Scientist: The surface this nanobody covers on its target, a bacterial monooxygenase, spans helices, strands and a loop, with hydrophobic side chains lying among charged ones.

The target sequence is: MNNHLFIIARIFPKTEFFAQAKQAILSIVPNTLEEEGCLQFAVHEDGKCLFLYEEWRSQEDLEKHYTMPYIAPIFEAYKEWLKEPVEINKLERLV

The starting binder is: QLQLQESGPGLVKPSETLSLTCTVSGGSISPFLYLWSWIRQPPGKGLEWIGHIDFLGFTKYNPSLENRVTISVDTSKNQFSLKLSSVTAADTAVYYCARGDLLDWPSGIYDYRGQGTLVTVSS

Predicted complex (target, then binder):
């Protein structure tokens, strides 16, 4: 339980690419949830930022996720779509 | 086991550009949750963060150096590099490449660091 990795990722698309970034992330949710190491993958937005709350069995499993073929197009698109770097916070679960 | 190795000239003339390469072996520099970082230690002083490059290619630089610093990555060679322009004697230091964890930024914790290379700026 306390060995799981909990993160929140904040994605900051340029205004003109927000809808595209949102749809691209939503499109990979089913595949992500099928990964053995993915325990939670929840996507929220406030109209300017996408928030990904994630729980992974380990950091190694998160790193494996980033190597999946459905992720590579997202990372390439991020180079054009994002106005700021992705921000990720490691979390400790309290409840 | 991941290893980082600095390479480049140990002597640089004032006003020229200091150029170093870090070769990563035993692991990939590919886009993961890491900050590929350059740090330096001038003689008799503490470590100074120079800058880093993240898995998407975004760089951040120490504000005191940012006008003179360029960090880049070559994933095909599993390397990242530092260029520091217009050097003076004050840039004489041991330079280290290091891997930081994006999840711990900006804590200054590095889980792997090269052995360091002394660069002397002298005419």
């Amino acid at each position: 339980m306390n060995n799981h990795l909990f993160i929140i990722a904040r994605i900051f698309p340029k205004t003109e690419f927000f809808a595209q970034a949102k749809q691209a992330i939503l499109s990979i949710v089913p595949n992500t949830l099928e990964e053995e190491g993915c325990l939670q993958f929840a996507v929220h937005e406030d109209g300017k930022c996408l928030f990904l709350y994630e729980e992974w069995r380990s950091q190694e499993d998160l790193e494996k996720h980033y190597t999946m073929p459905y992720i590579a197009p997202i990372f390439e698109a991020y180079k054009e779509w994002l106005k700021e770097p992705v921000e990720i916070n490691k979390l400790e679960r309290l409840v | 086991q991941l290893q980082l190795q600095e390479s480049g000239p140990g002597l640089v003339k004032p006003s020229e550009t200091l150029s170093l390469t870090c070769t990563v072996s035993g692991g990939s520099i590919s886009p993961f949750l890491y900050l590929w970082s350059w740090i330096r230690q001038p003689p008799g002083k503490g470590l100074e963060w120079i800058g880093h490059i993240d898995f998407l290619g975004f760089t951040k630089y120490n504000p005191s150096l940012e006008n003179r610093v360029t960090i880049s990555v070559d994933t095909s060679k599993n390397q990242f590099s530092l260029k520091l322009s217009s050097v003076t004697a004050a840039d004489t230091a041991v330079y280290y490449c290091a891997r930081g964890d994006l999840l711990d930024w900006p804590s200054g914790i590095y889980d792997y660091r090269g052995q360091g290379t002394l660069v002397t700026v002298s005419s």

Numbering runs sequentially along each chain, without an antibody scheme. How are the variants judged?

Colleague: Every structure and outcome here comes from computed predictions of the interface, not from measurement. Each variant is compared with the baseline, the best design so far.

Scientist: Take tyrosine in place of the binder's Phe55, a CDR2 residue resting against the target's Phe75. What is the consequence for binding?

Colleague: Predicted binding is essentially unaltered, so the baseline stays. Tyrosine meets the same target ring, and its hydroxyl apparently adds little.

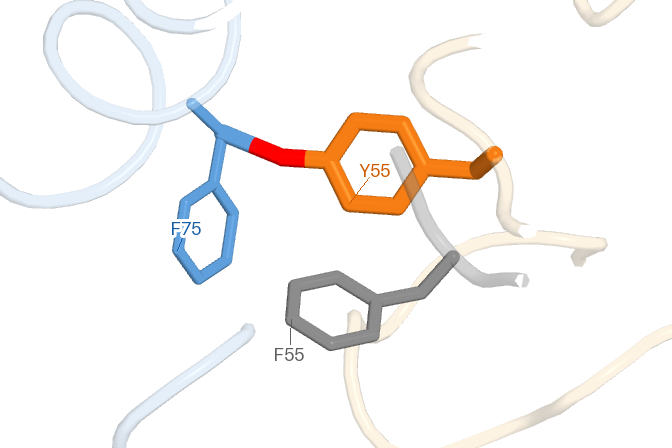
Tyrosine in place of Phe55 beside target Phe75, with the old side chain gray, the new one orange and target residues blue. These views use one predicted model apiece and draw its polar contacts as dashes; some don't hold up in repeat predictions, and the text doesn't count them.

Scientist: Imagine valine in place of Phe58, which lies in CDR2 against the target's loop residues Leu82, Glu84 and Pro85. How would affinity compare?

Colleague: Predicted affinity is comparable, and phenylalanine stays. Valine keeps Glu84 and Pro85 but misses Leu82. Binder Lys60 gains a salt bridge to target Glu84, while binder Tyr34 loses its hydrogen bond to target Glu63, so gains and losses may cancel.

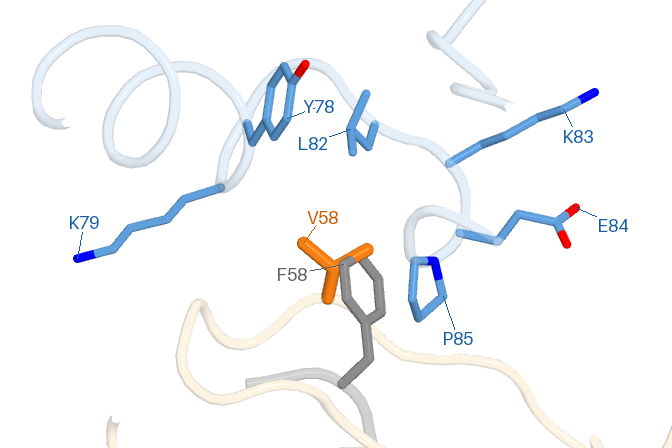
Valine in place of Phe58, with target Leu82, Glu84 and Pro85.

Scientist: In CDR1, Tyr34 touches and hydrogen-bonds to Glu63 on a target helix. Does lysine in place of Tyr34 lose affinity?

Colleague: No, it gains predicted affinity and becomes the baseline. Lysine forms a salt bridge with Glu63, and that charge pairing probably explains the gain. It comes even though binder Asp101 now sits near the similarly charged Glu63, and binder Leu103 leaves target Ile88.

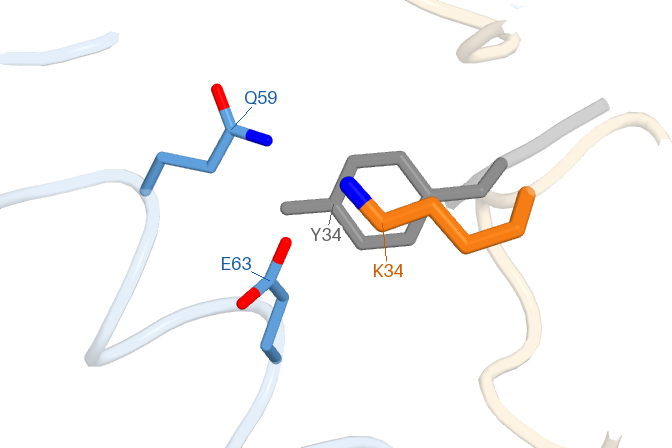
Lysine in place of Tyr34, with target Gln59 and Glu63.

Scientist: True or false: leucine in place of Phe58, whose ring covers target Leu82, Glu84 and Pro85, changes binding very little.

Colleague: False; modelled binding deteriorates. Leucine retains Leu82 and Pro85 but not Glu84. Binder Lys60 gains salt bridges to target Glu84 and Glu87, yet binder Lys34 loses its bridge and binder Asp101 its hydrogen bond to target Gln59. Those losses might matter, though the cause is uncertain.

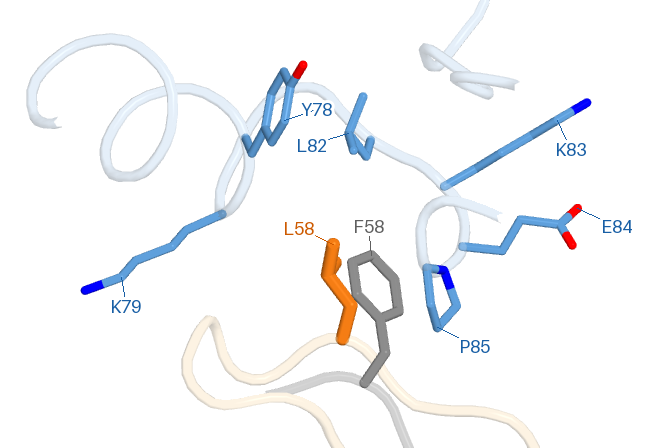
Leucine in place of Phe58, with target Leu82, Glu84 and Pro85.

Scientist: In the baseline, CDR3's Leu103 leans on target Gln59. Does histidine in place of Leu103 help or hurt?

Colleague: It is predicted to hurt. Histidine reaches target Leu62, Tyr66 and Ile88 and hydrogen-bonds to Tyr66, while binder Asp104 pairs with target Lys90. Binder Asp101 loses its bond to Gln59. Perhaps the added contacts cannot repay the cost of stripping water from a polar ring.

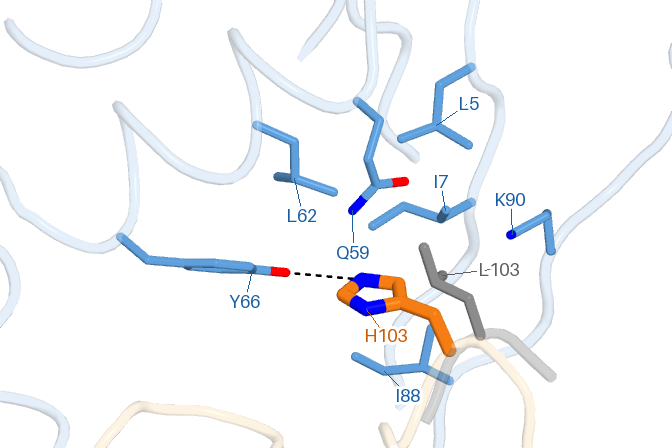
Histidine in place of Leu103, with target Gln59, Leu62, Tyr66 and Ile88.

Scientist: Glycine in place of Phe58 removes the side chain that meets target Leu82, Glu84 and Pro85. Keep or toss?

Colleague: Either, as computed binding is about the same; the baseline stands. Glycine only grazes Pro85. Elsewhere, binder Phe32, Leu56 and Lys60 pick up target Thr67, Val86 and Pro85, respectively, which may compensate. The binder's Lys34 bridge and Asp101 hydrogen bond vanish here too, so their loss alone cannot explain leucine's result at this position.

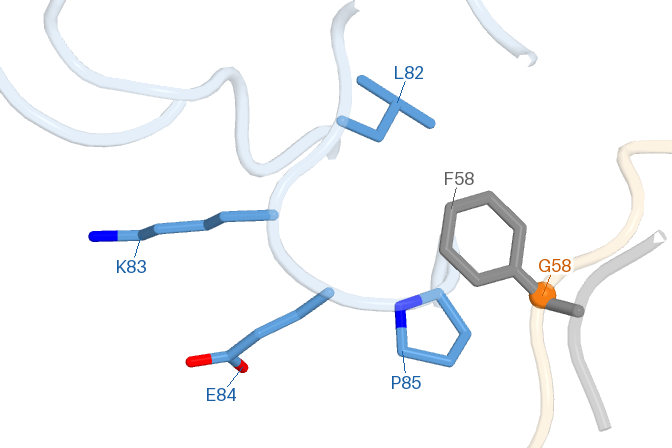
Glycine in place of Phe58, with target Leu82 through Pro85.

Scientist: How would you summarise isoleucine in place of Phe58, against those same three target loop residues?

Colleague: Greatly reduced binding, by prediction. Isoleucine keeps all three contacts and adds target Tyr78. The binder's Lys34 bridge and Asp101 hydrogen bond go, just as with glycine, so the contacts do not explain such a large drop.

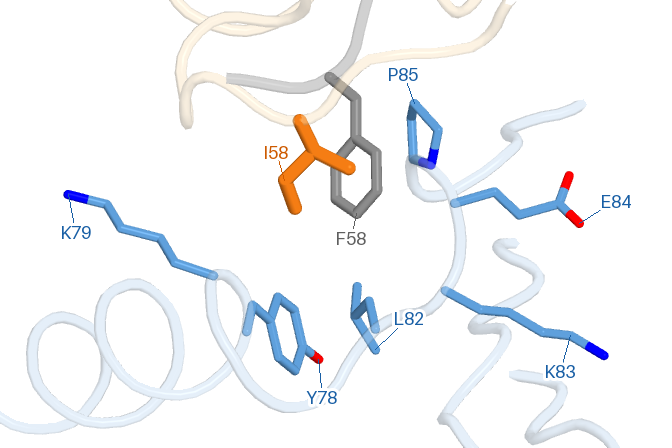
Isoleucine in place of Phe58, with target Tyr78, Leu82, Glu84 and Pro85.

Scientist: Picture the baseline with alanine in place of Phe55, the ring touching target Phe75. Where would its affinity stand?

Colleague: Higher in the prediction, so Ala55 joins Lys34 in the baseline. Alanine just brushes target Lys79, and neighbouring binder Leu56 shifts from target Tyr78 to Lys79. A smaller side chain may let CDR2 settle more comfortably against the helix.

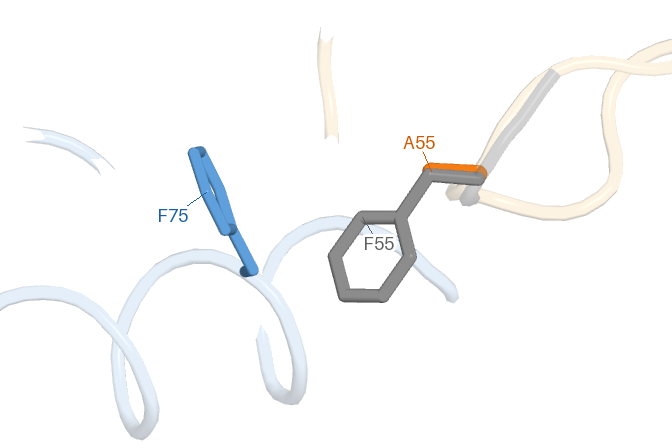
Alanine in place of Phe55, with target Phe75.

Scientist: CDR1's Phe32 nestles against target Tyr66, Phe75 and Val86. Is affinity lost with isoleucine in place of Phe32?

Colleague: Yes, predicted affinity falls. Isoleucine touches both aromatic residues but misses Val86, and binder Leu56 leaves target Lys79. The larger, flat ring probably spans this hydrophobic patch better.

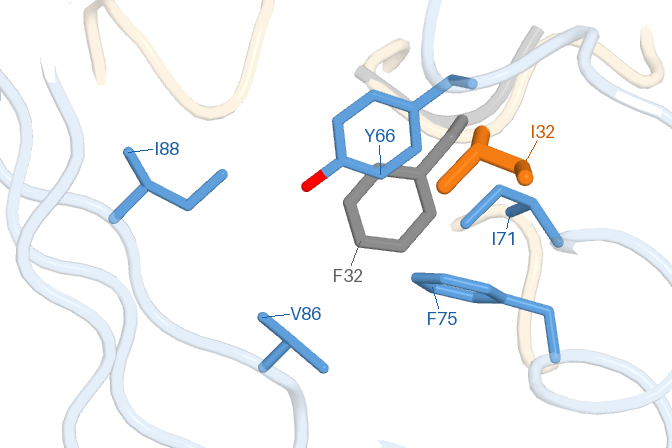
Isoleucine in place of Phe32, with target Tyr66, Phe75 and Val86.

Scientist: CDR3's Leu102 contacts Ile88 on a target strand. Is it true that isoleucine in place of Leu102 makes little difference?

Colleague: True, as modelled, and leucine stays. Isoleucine holds the Ile88 contact, which binder Leu103 now shares. Two hydrophobic side chains of equal size seem to serve equally well here.

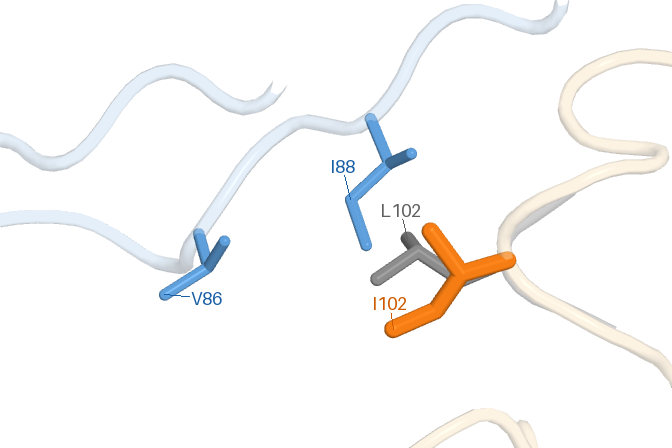
Isoleucine in place of Leu102, with target Val86 and Ile88.

Scientist: Is aspartate in place of Leu103, which rests on target Gln59, a help or a hindrance?

Colleague: A severe hindrance to predicted binding. Aspartate forms a salt bridge with target Lys90, but that may not offset the cost of putting a charge beside hydrophobic surface. As with histidine, a polar replacement makes a new bond and still fares worse.

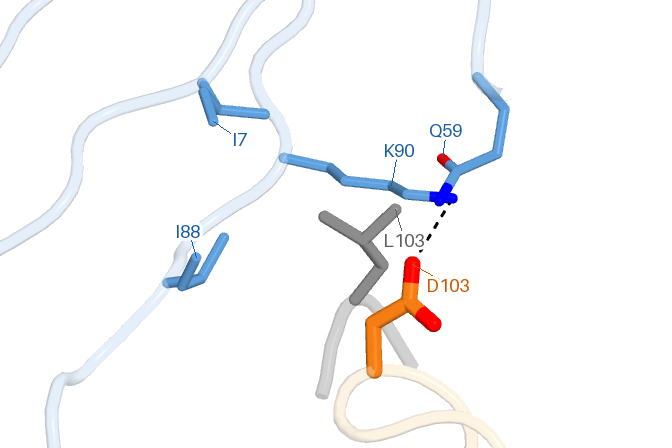
Aspartate in place of Leu103, with target Ile7, Gln59, Ile88 and Lys90.

Scientist: Would you keep or toss glutamate in place of Phe32, the ring against target Tyr66, Phe75 and Val86?

Colleague: Toss; computed binding worsens sharply. Glutamate keeps Tyr66 and Phe75 but loses Val86, and binder Leu56 leaves target Lys79. Isoleucine loses the same contacts, so the extra penalty likely comes from pressing a carboxylate into an aromatic patch.

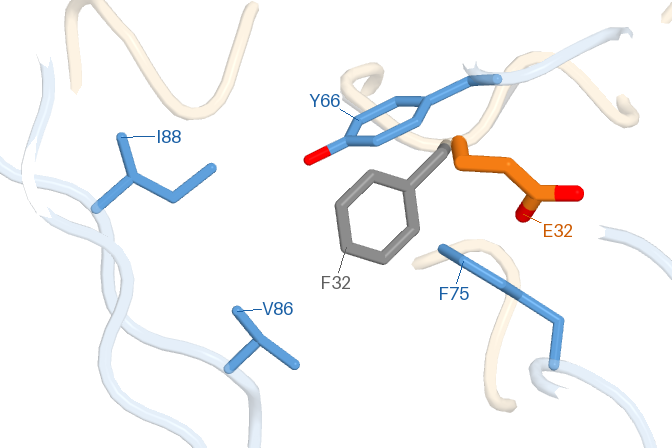
Glutamate in place of Phe32, with target Tyr66, Phe75 and Val86.

Scientist: Next door in CDR1, Leu33 touches target Tyr66. What does phenylalanine in place of Leu33 do to binding?

Colleague: Predicted binding is much reduced. The ring keeps Tyr66 and also meets target Glu63. Binder Leu103 gains target Ile88 and Lys90, while binder Leu56 loses target Lys79. The extra bulk may disturb how the binder sits.

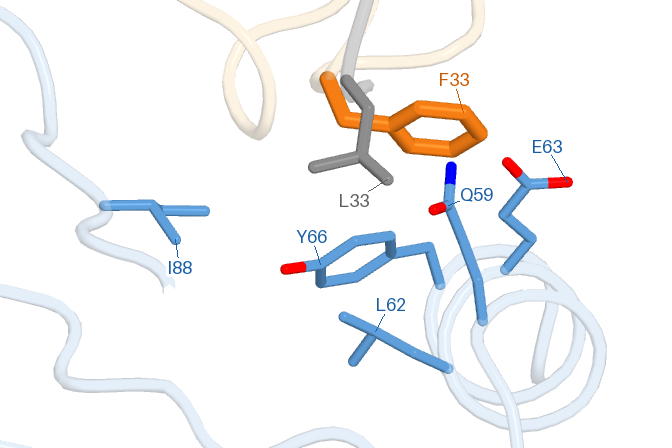
Phenylalanine in place of Leu33, with target Leu62, Glu63 and Tyr66.

Scientist: Binder Phe58 now lies along target Leu82, Lys83, Glu84 and Pro85. Suppose the only mutation is threonine in place of Phe58. How does affinity compare?

Colleague: It is expected to be far lower. Threonine retains only Pro85. Lost packing is a tempting explanation, but glycine gives up more without a penalty. Branching near the backbone, shared with isoleucine, is also a doubtful cause, since valine has it and is tolerated in the starting design.

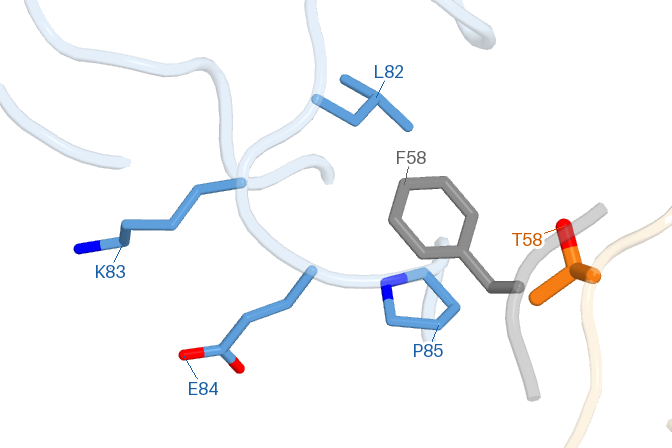
Threonine in place of Phe58, with target Leu82 through Pro85.

Scientist: Does glutamate in place of Leu33, the neighbour of target Tyr66, cost affinity?

Colleague: Yes, the predicted loss is large. Glutamate still touches Tyr66 but brings its negative charge near target Glu63, which already has binder Asp101 close by. Repulsion and the loss of a hydrophobic side chain probably both contribute.

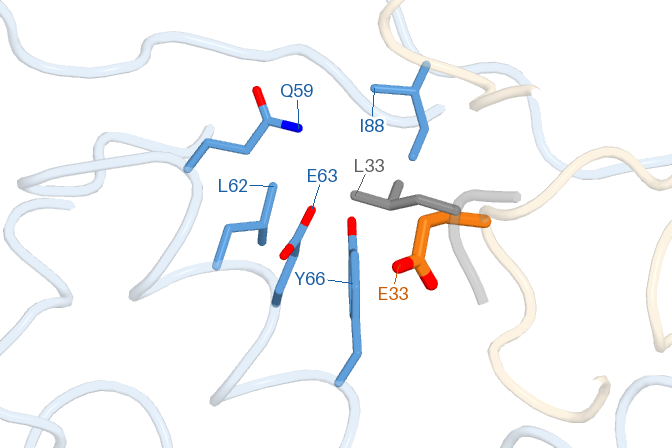
Glutamate in place of Leu33, with target Glu63 and Tyr66.

Scientist: True or false: with Ala55 in the baseline, glycine in place of Phe58, which spans target Leu82 through Pro85, changes binding very little.

Colleague: True in the prediction, and phenylalanine remains. Glycine hardly reaches Pro85, while binder Lys60 gains a salt bridge to target Glu87. That bridge, or glycine's backbone freedom, may make up for the missing ring.

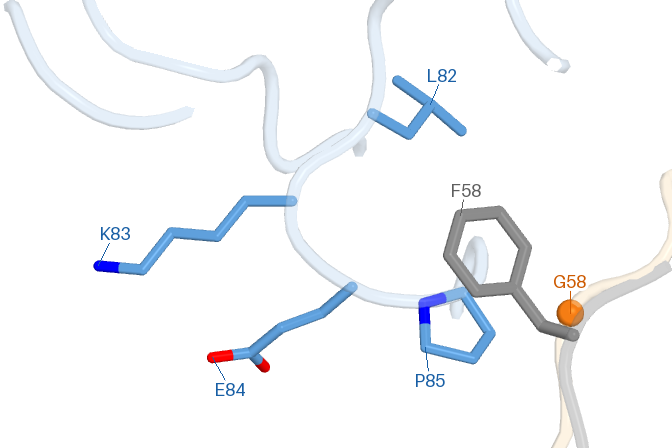
Glycine in place of Phe58, with target Leu82, Lys83, Glu84 and Pro85.

Scientist: In the baseline, CDR2's Lys60 only skims target Pro85 and Glu87. Does arginine in place of Lys60 help or hurt?

Colleague: It helps predicted binding and is carried forward. Arginine lies against Pro85 and hydrogen-bonds to the backbone of target Val86. Its longer reach and flat guanidinium group probably turn a glancing contact into a well-defined one.

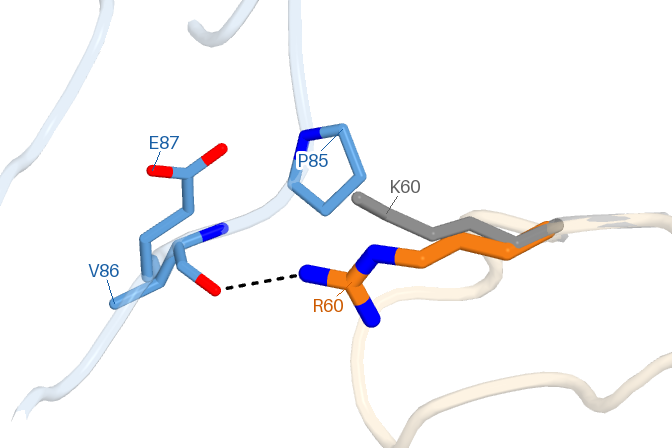
Arginine in place of Lys60, with target Pro85, Val86 and Glu87.

Scientist: Which design comes out best overall?

Colleague: The one with lysine in place of Tyr34, alanine in place of Phe55 and arginine in place of Lys60. It is predicted to bind far better than the start, and its interface is modelled with confidence.

Its sequence is: QLQLQESGPGLVKPSETLSLTCTVSGGSISPFLKLWSWIRQPPGKGLEWIGHIDALGFTRYNPSLENRVTISVDTSKNQFSLKLSSVTAADTAVYYCARGDLLDWPSGIYDYRGQGTLVTVSS

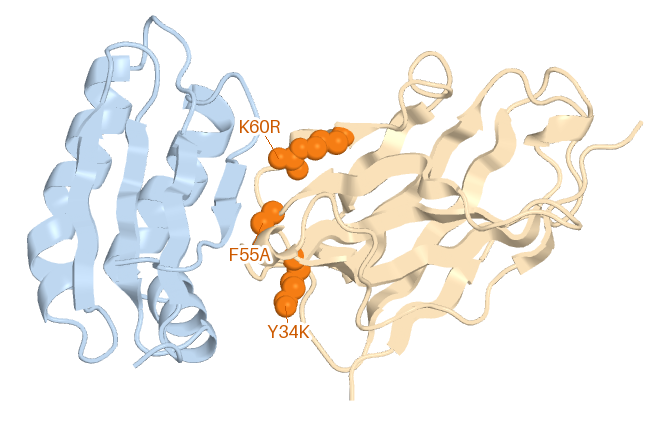
The whole final complex, with the target pale blue, the binder pale orange and the side chains that differ from the start as orange spheres.

Scientist: So what does this target want from a binder?

Colleague: In CDR1, the predictions favor phenylalanine at 32 across target Tyr66, Phe75 and Val86, leucine at 33 against Tyr66, and lysine at 34 opposite target Glu63. In CDR2, they favor a small residue at 55, beside Leu56 on target Phe75 and Lys79, and arginine at 60 reaching the target loop's backbone. Binder position 58 follows no simple rule: phenylalanine and glycine both serve, as does valine in the starting design, while leucine, and especially isoleucine and threonine, fare worse. In CDR3, leucine or isoleucine at 102 suits target Ile88, and leucine at 103 beats both polar replacements.

The predictions argue against acidic residues at binder positions 32, 33 and 103, and against a bulky ring at 33. They also caution against choosing a mutation just because it adds contacts, since several variants gain packing or a salt bridge and still lose predicted affinity.